Student: The surface this nanobody covers is mostly helical, with a greasy stretch beside an acidic one. It belongs to a KEOPS complex subunit from Thermoplasmatales archaeon SG8-52-4. Here are the two starting sequences, numbered straight along each chain.
Target: MKSFQNRWGEIMDFKCDIIIEFDTDEKVKNVKKSIEVDNFDFVTLKVIGKKLEAHIKAKSISSLLHTLDDYLACISIASNIVD
Starting nanobody: QVQLQESGGGLVQAGGSLRLSCAASGRTDSIISIGWFRQAPGKEREFVAAVYWLTGRTYNADSVKGRFTISRDNAKNTVSLQMNSLKPEDTAVYYCAARAFGGGRGREYSYWGQGTQVTVSS

This is the structural model for those sequences.
């Protein structure tokens, strides 16, 4: 049986879920398709209606912040390009 | 495609200041972030500082915190690195690099300038 101390030695994972709602289903689908080409290794994307869900994992808060900056920048650029 | 050109390098005495500039051209509306890296002779290239376009958020390496300030100039497509309290160990070739939408994997900097030499003397 694993001791309580083994859990203290594990690396803590941080999770962040971001939901962005767009004006139309069509926009969401086009935005998701355009940003997937950048292959975000630490981000899982899911479309539900007009919502784009991003499920992000990171090993530190600093890494999470960098991933969020990258993700949101891509969303902003994609939203301006995709009609 | 993004093209980058550094300027402002030179010789400066320890304790002095220097301001580097990075001019971006090409598909600049796709820029996610611009950063500075440096490489001293015989050493690996290391991160110095970066600024993100959307948020304006900046990131500095611990070795330069409190001494270097990265900023995006009011003139579009130009990023500056203000370097204060310079030390001989800051001597290196300084490179500007950009991350752009569609230019590579996630956090990889895909576009690089040719570099500018900074030499800090005693």
How does the binder sit there?

Tutor: Keep one thing in mind first: nobody has made or tested any of these nanobodies, so structures and outcomes alike are computed. In the starting model, CDR3 puts F101 against the target's S34, I35, C74, I77 and A78, the greasy part. R99 and R107, also in CDR3, form salt bridges with the target's D70. CDR2 works along the same helix: R57 pairs with D69, Y59 reaches H66 and D69, Y52 hydrogen-bonds to D70, and L54 covers L72, A73 and S76. From CDR1, I32 rests on A73.

Student: Step 1 makes two swaps in CDR3, F101->Y and G102->M. What happens?

Tutor: The pair ranks better than the start and becomes the reference. F101 made only greasy contacts. Y101 still packs on I35, C74 and I77, and now hydrogen-bonds to S34 and to the backbone of S34 and I35. Residue 102 stays at the margin, near D38, before and after. A likely reason is that tyrosine keeps the aromatic ring and adds a polar group, but the swaps came together, so the credit isn't settled.

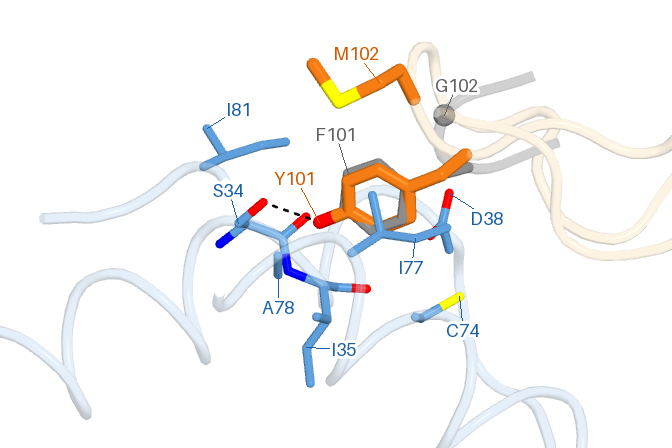
F101->Y and G102->M near S34, I35, D38, C74 and I77 of the target, with old side chains gray, new ones orange and target residues blue. In every panel, a dashed line is a polar contact in that particular model; only those that persist from model to model count as bonds in the text.

Student: Step 2 takes the same CDR3 position and tries Y101->M alone.

Tutor: It ranks about level with the reference, which stays put. M101 loses the hydrogen bonds to S34 and I35 but packs on S34, I35, C74, I77 and A78. Elsewhere, the binder's R107 picks up a hydrogen bond to the backbone of N39. Perhaps flexible, greasy bulk makes up for the lost polar contacts here.

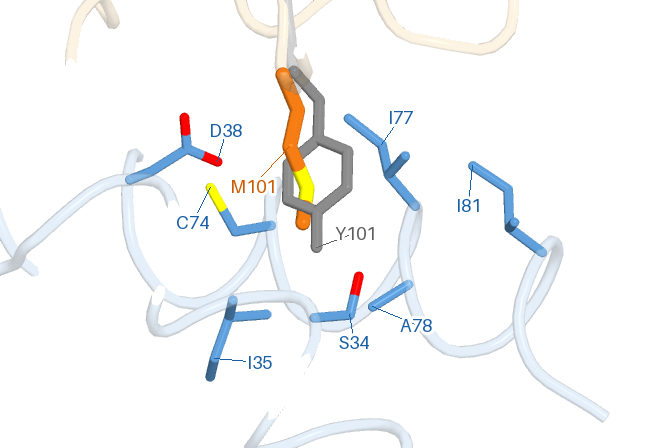
Y101->M beside the target's S34, I35, C74, I77 and A78.

Student: In step 3, CDR2 gets Y59->F. That removes a single hydroxyl.

Tutor: No real change in rank, so Y59 remains in the reference. Y59 packs on H66 and hydrogen-bonds to D69; F59 keeps the packing and loses the bond. Y101 also drops its bond to the backbone of I35. The ring against H66 may matter more than the hydroxyl.

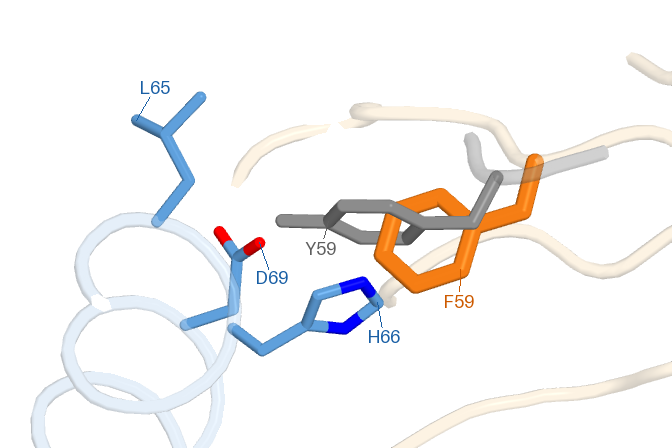
Y59->F beside L65, H66 and D69 of the target.

Student: Step 4 has two CDR2 swaps, L54->M and Y59->K.

Tutor: This one ranks far worse and is dropped. In the reference, L54 packs on S76, while Y59 packs on H66 and bonds to D69. With both swapped, the model finds no placement it trusts, so there are no new contacts to read. Lysine's charge could suit D69, but it has no aromatic ring to lay on H66; that may be part of the trouble, though L54->M could share the blame.

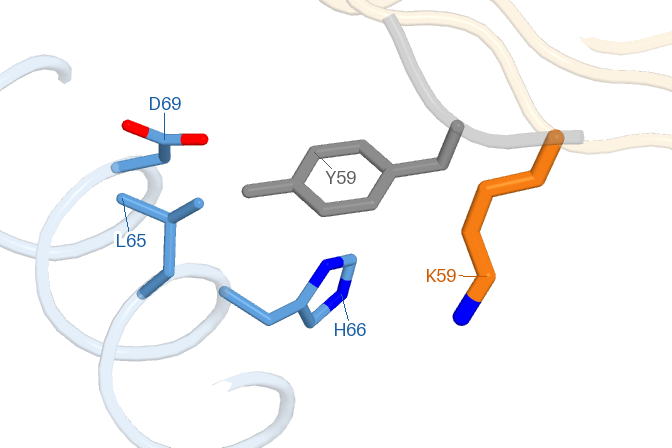
Y59->K, one of the two swaps, near L65, H66 and D69.

Student: Step 5 pairs S30->L in CDR1 with E108->Q in CDR3.

Tutor: By the model, the pair is more likely to bind, and both swaps join the reference. The contacts don't say why: residue 30 only grazes the target's I77 before and after, and residue 108 has no lasting contact either way.

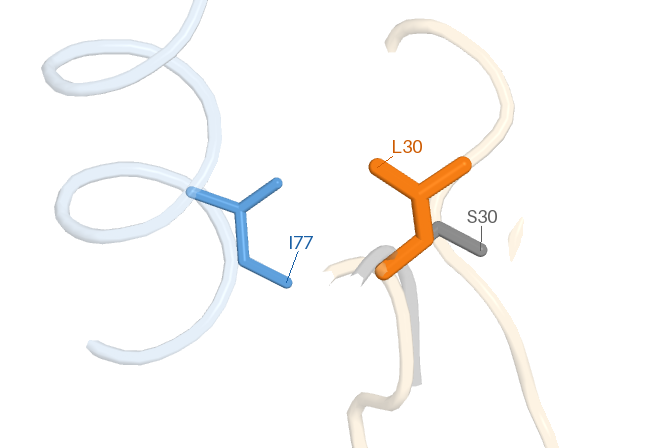
S30->L at the edge of the interface, near the target's I77.

Student: Step 6 combines Y52->N in CDR2 with G103->P in CDR3.

Tutor: The result ranks far worse, and the reference is unchanged. Y52 packs on D69 and D70 and bonds to D70; G103 lies loosely near S34, I35 and V37. The doubly swapped binder gets no reliable pose. Asparagine is smaller than tyrosine and proline stiffens a loop, so either could be at fault.

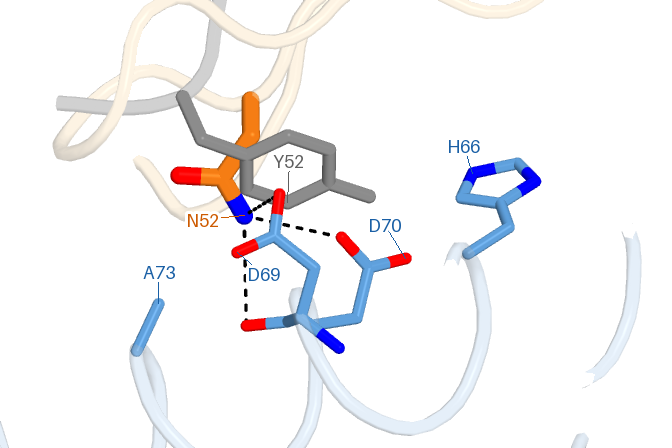
Y52->N, one of the two swaps, facing H66, D69, D70 and A73.

Student: Step 7 has three: D29->N and I31->R in CDR1, and L54->F in CDR2.

Tutor: Far worse again, so none is kept. D29 and I31 merely skirt I77, while L54 packs on S76. The model cannot place the triple variant with confidence. L54 has the firmest contact of the three, but nothing here separates a bulkier ring at 54 from the charge changes in CDR1.

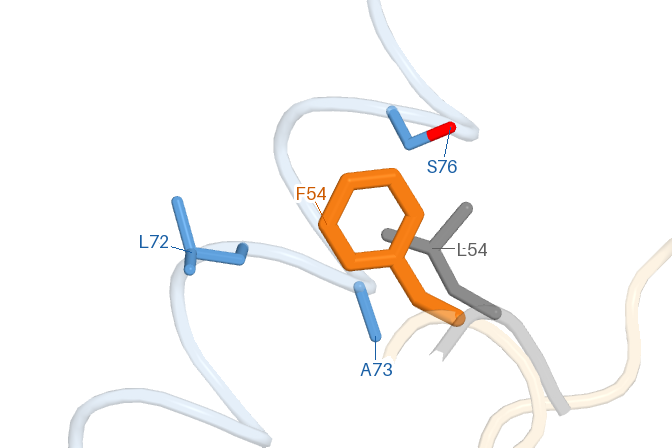
L54->F, one of three swaps, near L72, A73 and S76 of the target.

Student: Step 8 stays in CDR2 with Y52->D and R57->Y.

Tutor: That ranks far worse than the reference, which holds. Y52 bonds to D70 and R57 makes a salt bridge with D69. The pair removes a positive charge and adds a negative one beside two aspartates, so repulsion is a fair inference. No dependable pose comes out to confirm it.

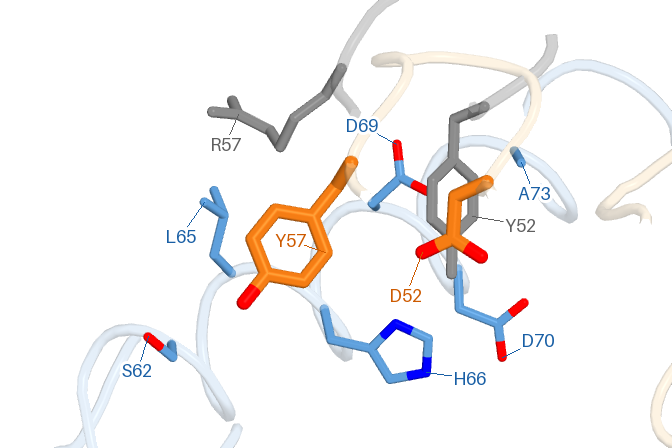
Y52->D and R57->Y against H66, D69 and D70, with S62, L65 and A73 nearby.

Student: Step 9 puts a positive charge in CDR2 with Y52->K, and trims CDR3 with Y101->A.

Tutor: The model makes this far less likely to bind, and the reference stands. Y101 packs on I35, C74, I77, A78 and I81 and bonds to S34; alanine is too small to replace all that. This probably outweighs any gain from lysine near D69 and D70, though the new pose is too uncertain to show it.

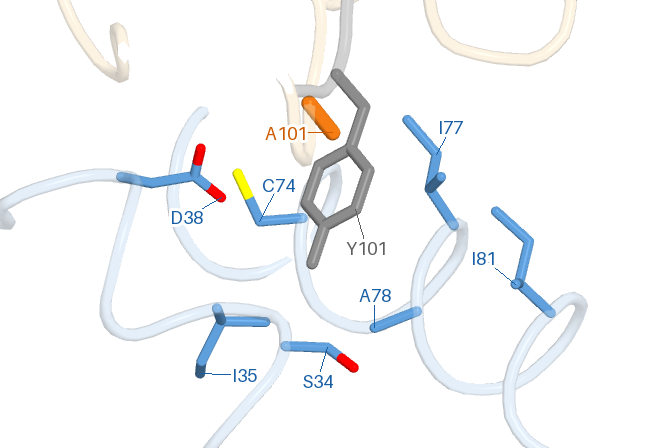
Y101->A, one of the two swaps, among S34, I35, C74, I77 and I81.

Student: Step 10 is a single CDR1 swap, I32->Y.

Tutor: It ranks worse, so I32 stays. I32 lightly touches D70, A73, C74 and I77, and Y32 packs on all four more fully. The cost shows up next door: Y101 loses its packing on I35 and C74 and its bond to the backbone of S34. G103's backbone gains a bond to D38. The larger ring may well crowd Y101.

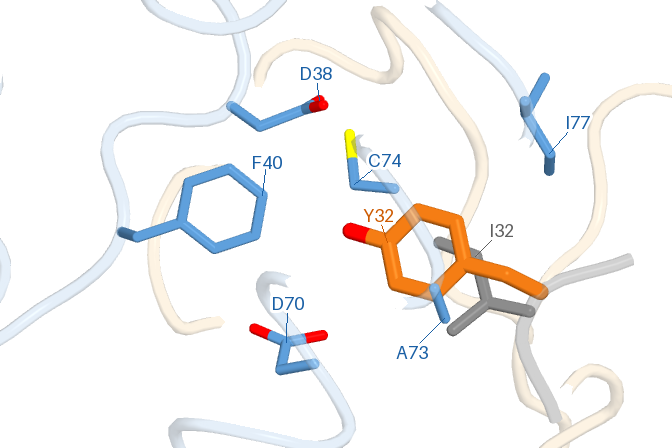
I32->Y over D70, A73, C74 and I77 of the target.

Student: Step 11 swaps R57->N and Y59->T in CDR2, plus R105->M in CDR3.

Tutor: Far worse, and all three are discarded. R57 pairs with D69, R105 with D38, and Y59 packs on H66 and bonds to D69. The trio gives up two positive charges facing acids, plus an aromatic ring. That loss is a plausible cause, but no trustworthy pose remains and the shares can't be split.

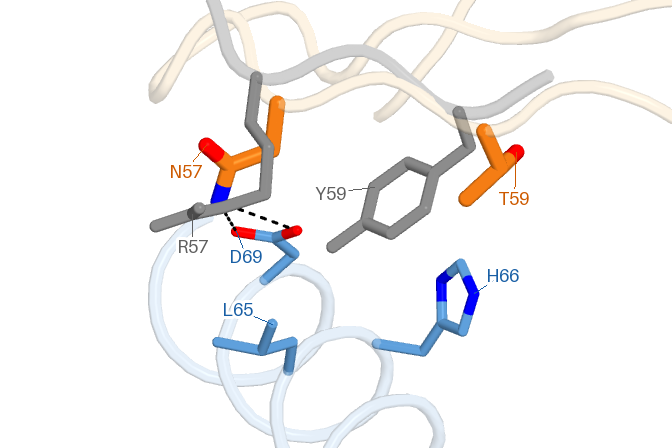
R57->N and Y59->T beside L65, H66 and D69.

Student: Step 12 has Y52->N in CDR2, with M102->G and R107->L in CDR3.

Tutor: The trio ranks better, and all three swaps enter the reference, returning 102 to its starting glycine. The binder shifts on the target. N52 bonds to D70 and to the backbone of D69, and L107 packs on D70 and Y71, where R107 had only grazed N39. I32 now packs on D70 and C74, and S33 bonds to D70. In exchange, R57 loses its packing on D69, and Y101 its contact with C74 and its bond to the backbone of S34. Leucine's greasy side chain probably suits Y71, but the shift blurs who deserves credit.

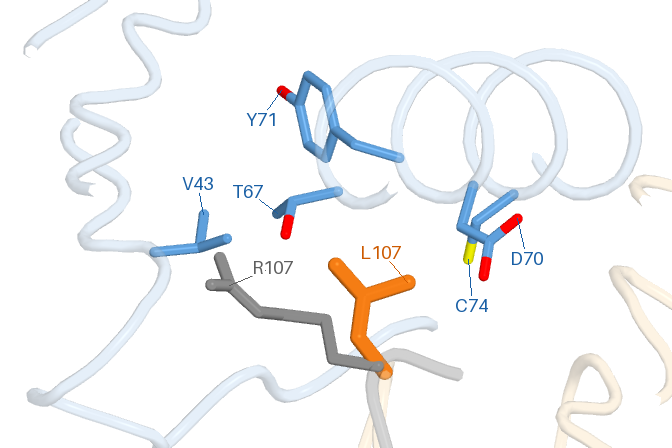
R107->L near V43, D70, Y71 and C74, with the old binder laid onto the new pose.

Student: Step 13 tries Y59->N in CDR2, with Y101->N and L107->Y in CDR3.

Tutor: This ranks far worse than the new reference and goes no further. Y59 packs on L65, H66 and D69, and Y101 on S34, I35, I77, A78 and I81, while L107 covers D70 and Y71. Two aromatic rings give way to small polar groups, which likely hurts. The model offers no firm pose, and L107->Y isn't tested apart.

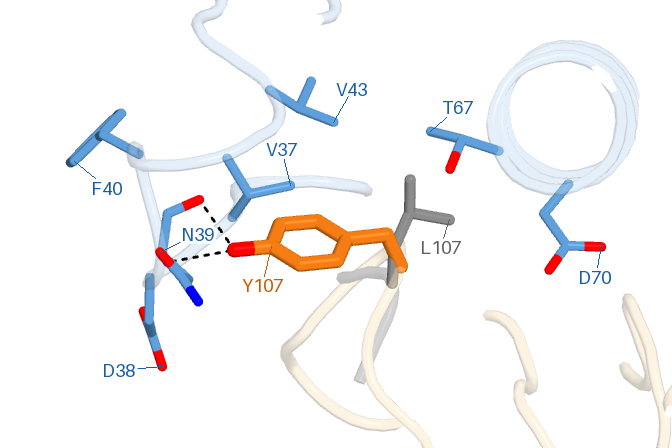
L107->Y, one of three swaps, near N39, F40, V43 and D70.

Student: Step 14 is L30->R and S33->T in CDR1, with L107->E in CDR3.

Tutor: Also far worse, so the reference stays, but this time there is a pose to read. R30 packs on I81, and T33 keeps the bond to D70. E107 leaves D70 and Y71 and only skims N39; a negative charge would be unwelcome beside D70. Meanwhile N52 loses its bond to D70, Y101 its packing on I35, and Y109 its bond to H66. R99's new packing on F40 and a bond from G102's backbone to D38 don't make up for it.

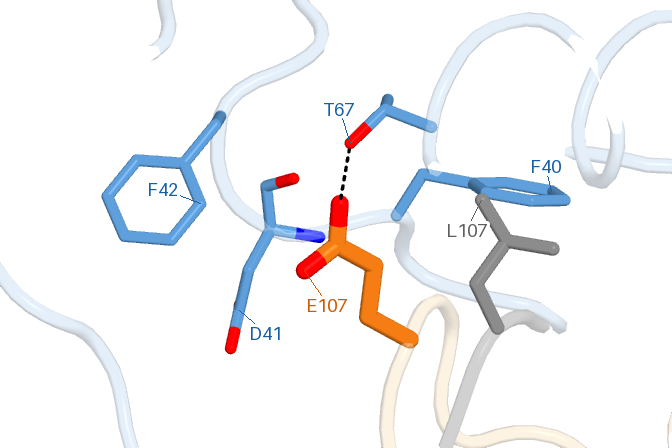
L107->E near F40, D41, F42 and T67, with the old binder laid onto the new pose.

Student: Step 15 is I32->N in CDR1, on its own.

Tutor: It ranks far worse, and here a single swap carries the whole loss. I32 packs on D70 and C74. Asparagine is polar and offers little greasy surface, which probably explains the drop, although the model gives no settled pose to check.

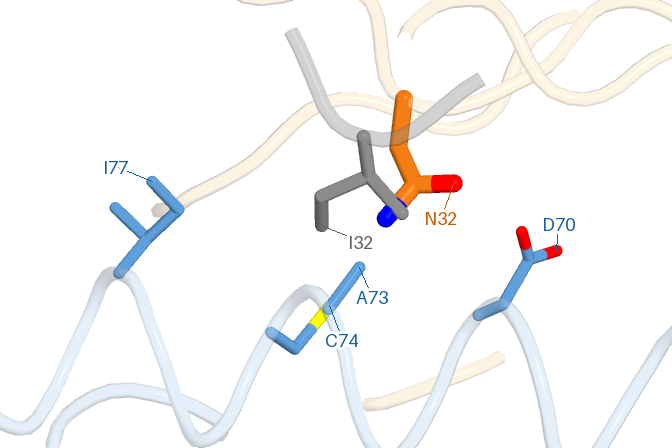
I32->N beside D70, A73, C74 and I77 of the target.

Student: Step 16 pairs N52->R with R57->W, both in CDR2.

Tutor: Binding becomes far less likely, by the model, and neither is kept. N52 bonds to D70 and the backbone of D69, and R57 holds a salt bridge with D69. The pair moves the positive charge from 57 to 52, and that doesn't seem to be an equal trade. With no credible pose, the two can't be judged singly.

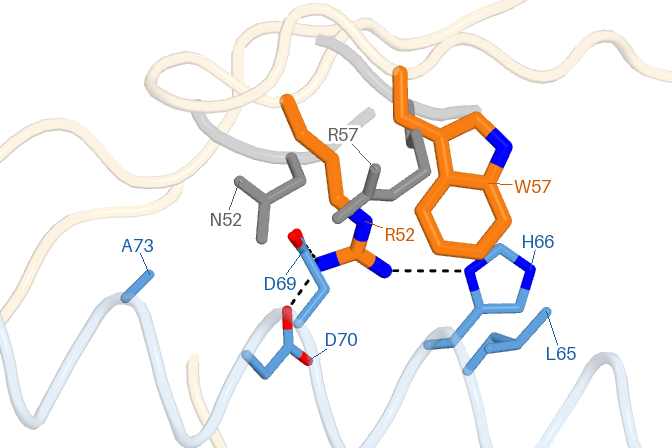
N52->R and R57->W facing H66, D69 and D70.

Student: Step 17 has three CDR3 swaps: Y101->K, L107->I and Y109->L.

Tutor: Far worse once more, with the reference unchanged. Y101 sits among I35, I77, A78 and I81, a poor home for lysine's charge. Y109 bonds to H66, which leucine cannot do. L107->I is the mildest change, yet its effect stays hidden among the three, and the pose is unreliable.

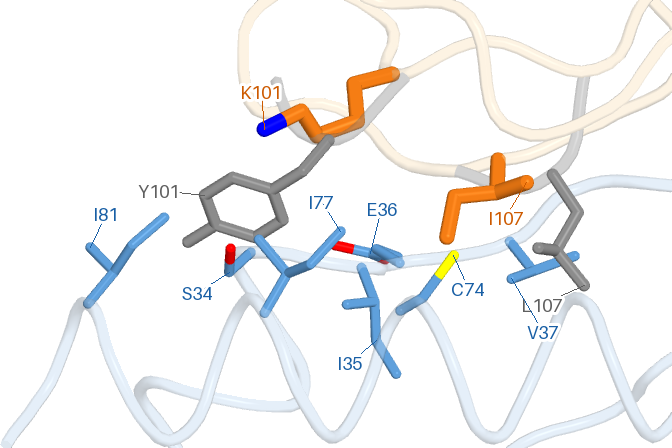
Y101->K and L107->I near S34, I35, C74, I77 and I81.

Student: Step 18 brings two large aromatics, L30->W in CDR1 and G106->Y in CDR3.

Tutor: The pair ranks worse, so both are left out. W30 packs on I81. G106 shares a backbone-to-backbone hydrogen bond with I35; Y106 replaces it with packing on I35, Y71 and C74. R99 loses its packing on D70. More contact at two positions doesn't help here, perhaps because the added bulk disturbs its neighbors.

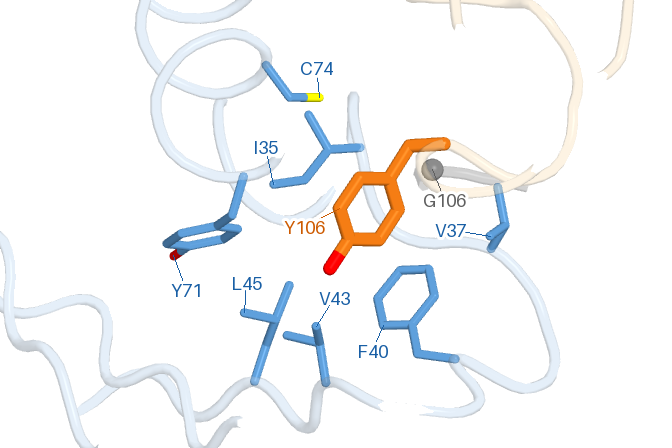
G106->Y, one of the two swaps, near I35, V43, Y71 and C74.

Student: Step 19 returns to that CDR3 position with G106->P alone.

Tutor: This ranks better and is carried forward. P106 gives up the backbone bond to I35 but packs on I35 and C74. Its compact, nonpolar ring probably suits that spot.

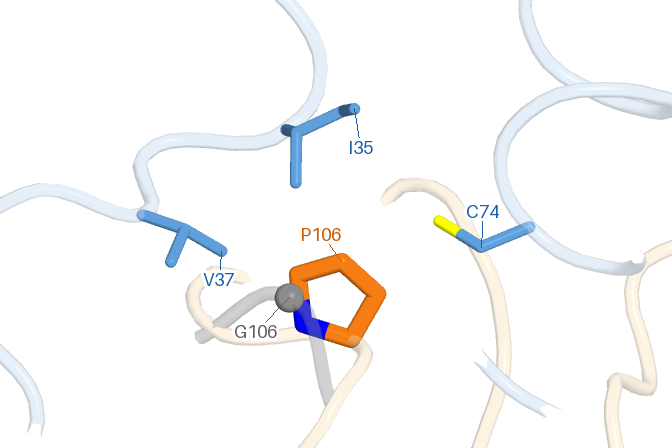
G106->P against I35, V37 and C74 of the target.

Student: So which design comes out on top?

Tutor: The one from step 19, which ranks far better than the start. It differs by S30->L, Y52->N, F101->Y, G106->P, R107->L and E108->Q.
Best design: QVQLQESGGGLVQAGGSLRLSCAASGRTDLIISIGWFRQAPGKEREFVAAVNWLTGRTYNADSVKGRFTISRDNAKNTVSLQMNSLKPEDTAVYYCAARAYGGGRPLQYSYWGQGTQVTVSS

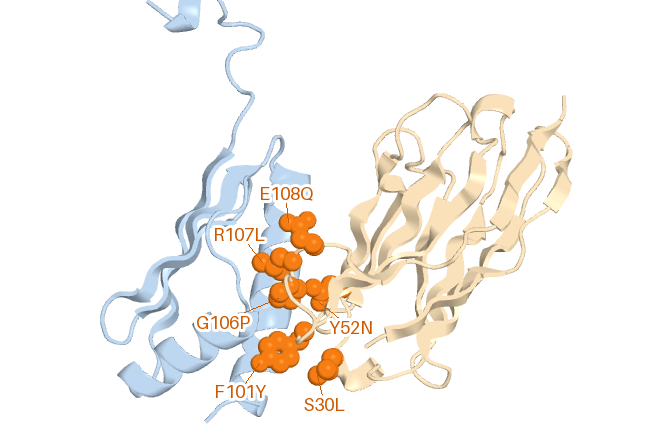
The whole final complex, target pale blue and binder pale orange, with the side chains that differ from the start as orange spheres.

Student: What does this target want from a binder, then?

Tutor: The predictions favor a greasy center with polar and positive groups around it. At 101, facing S34, I77, A78 and I81, they favor bulk: tyrosine and methionine rank alike, while alanine, asparagine and lysine appear only in failing combinations. At 32, over C74 and D70, isoleucine is the best seen; alone, tyrosine ranks worse and asparagine far worse. At 106, compact proline beats glycine, while tyrosine did poorly alongside another swap.

Around D69 and D70, the models favor keeping R57 and R99 as positive partners, and S33 and N52 as hydrogen bonders. Every replacement of R57 failed, though always in company, and R99 was never varied. Asparagine at 52 appears in both a failure and a success, so its neighbors matter. At 59, an aromatic ring on H66 looks important, and its hydroxyl looks optional. Leucine at 107 fits beside Y71, with the caveat that it arrived with other swaps.

What to avoid, by these predictions, is negative charge near the two aspartates, small or charged groups at 101, and the assumption that more contact means a better rank. The gain with L30 and Q108 remains unexplained.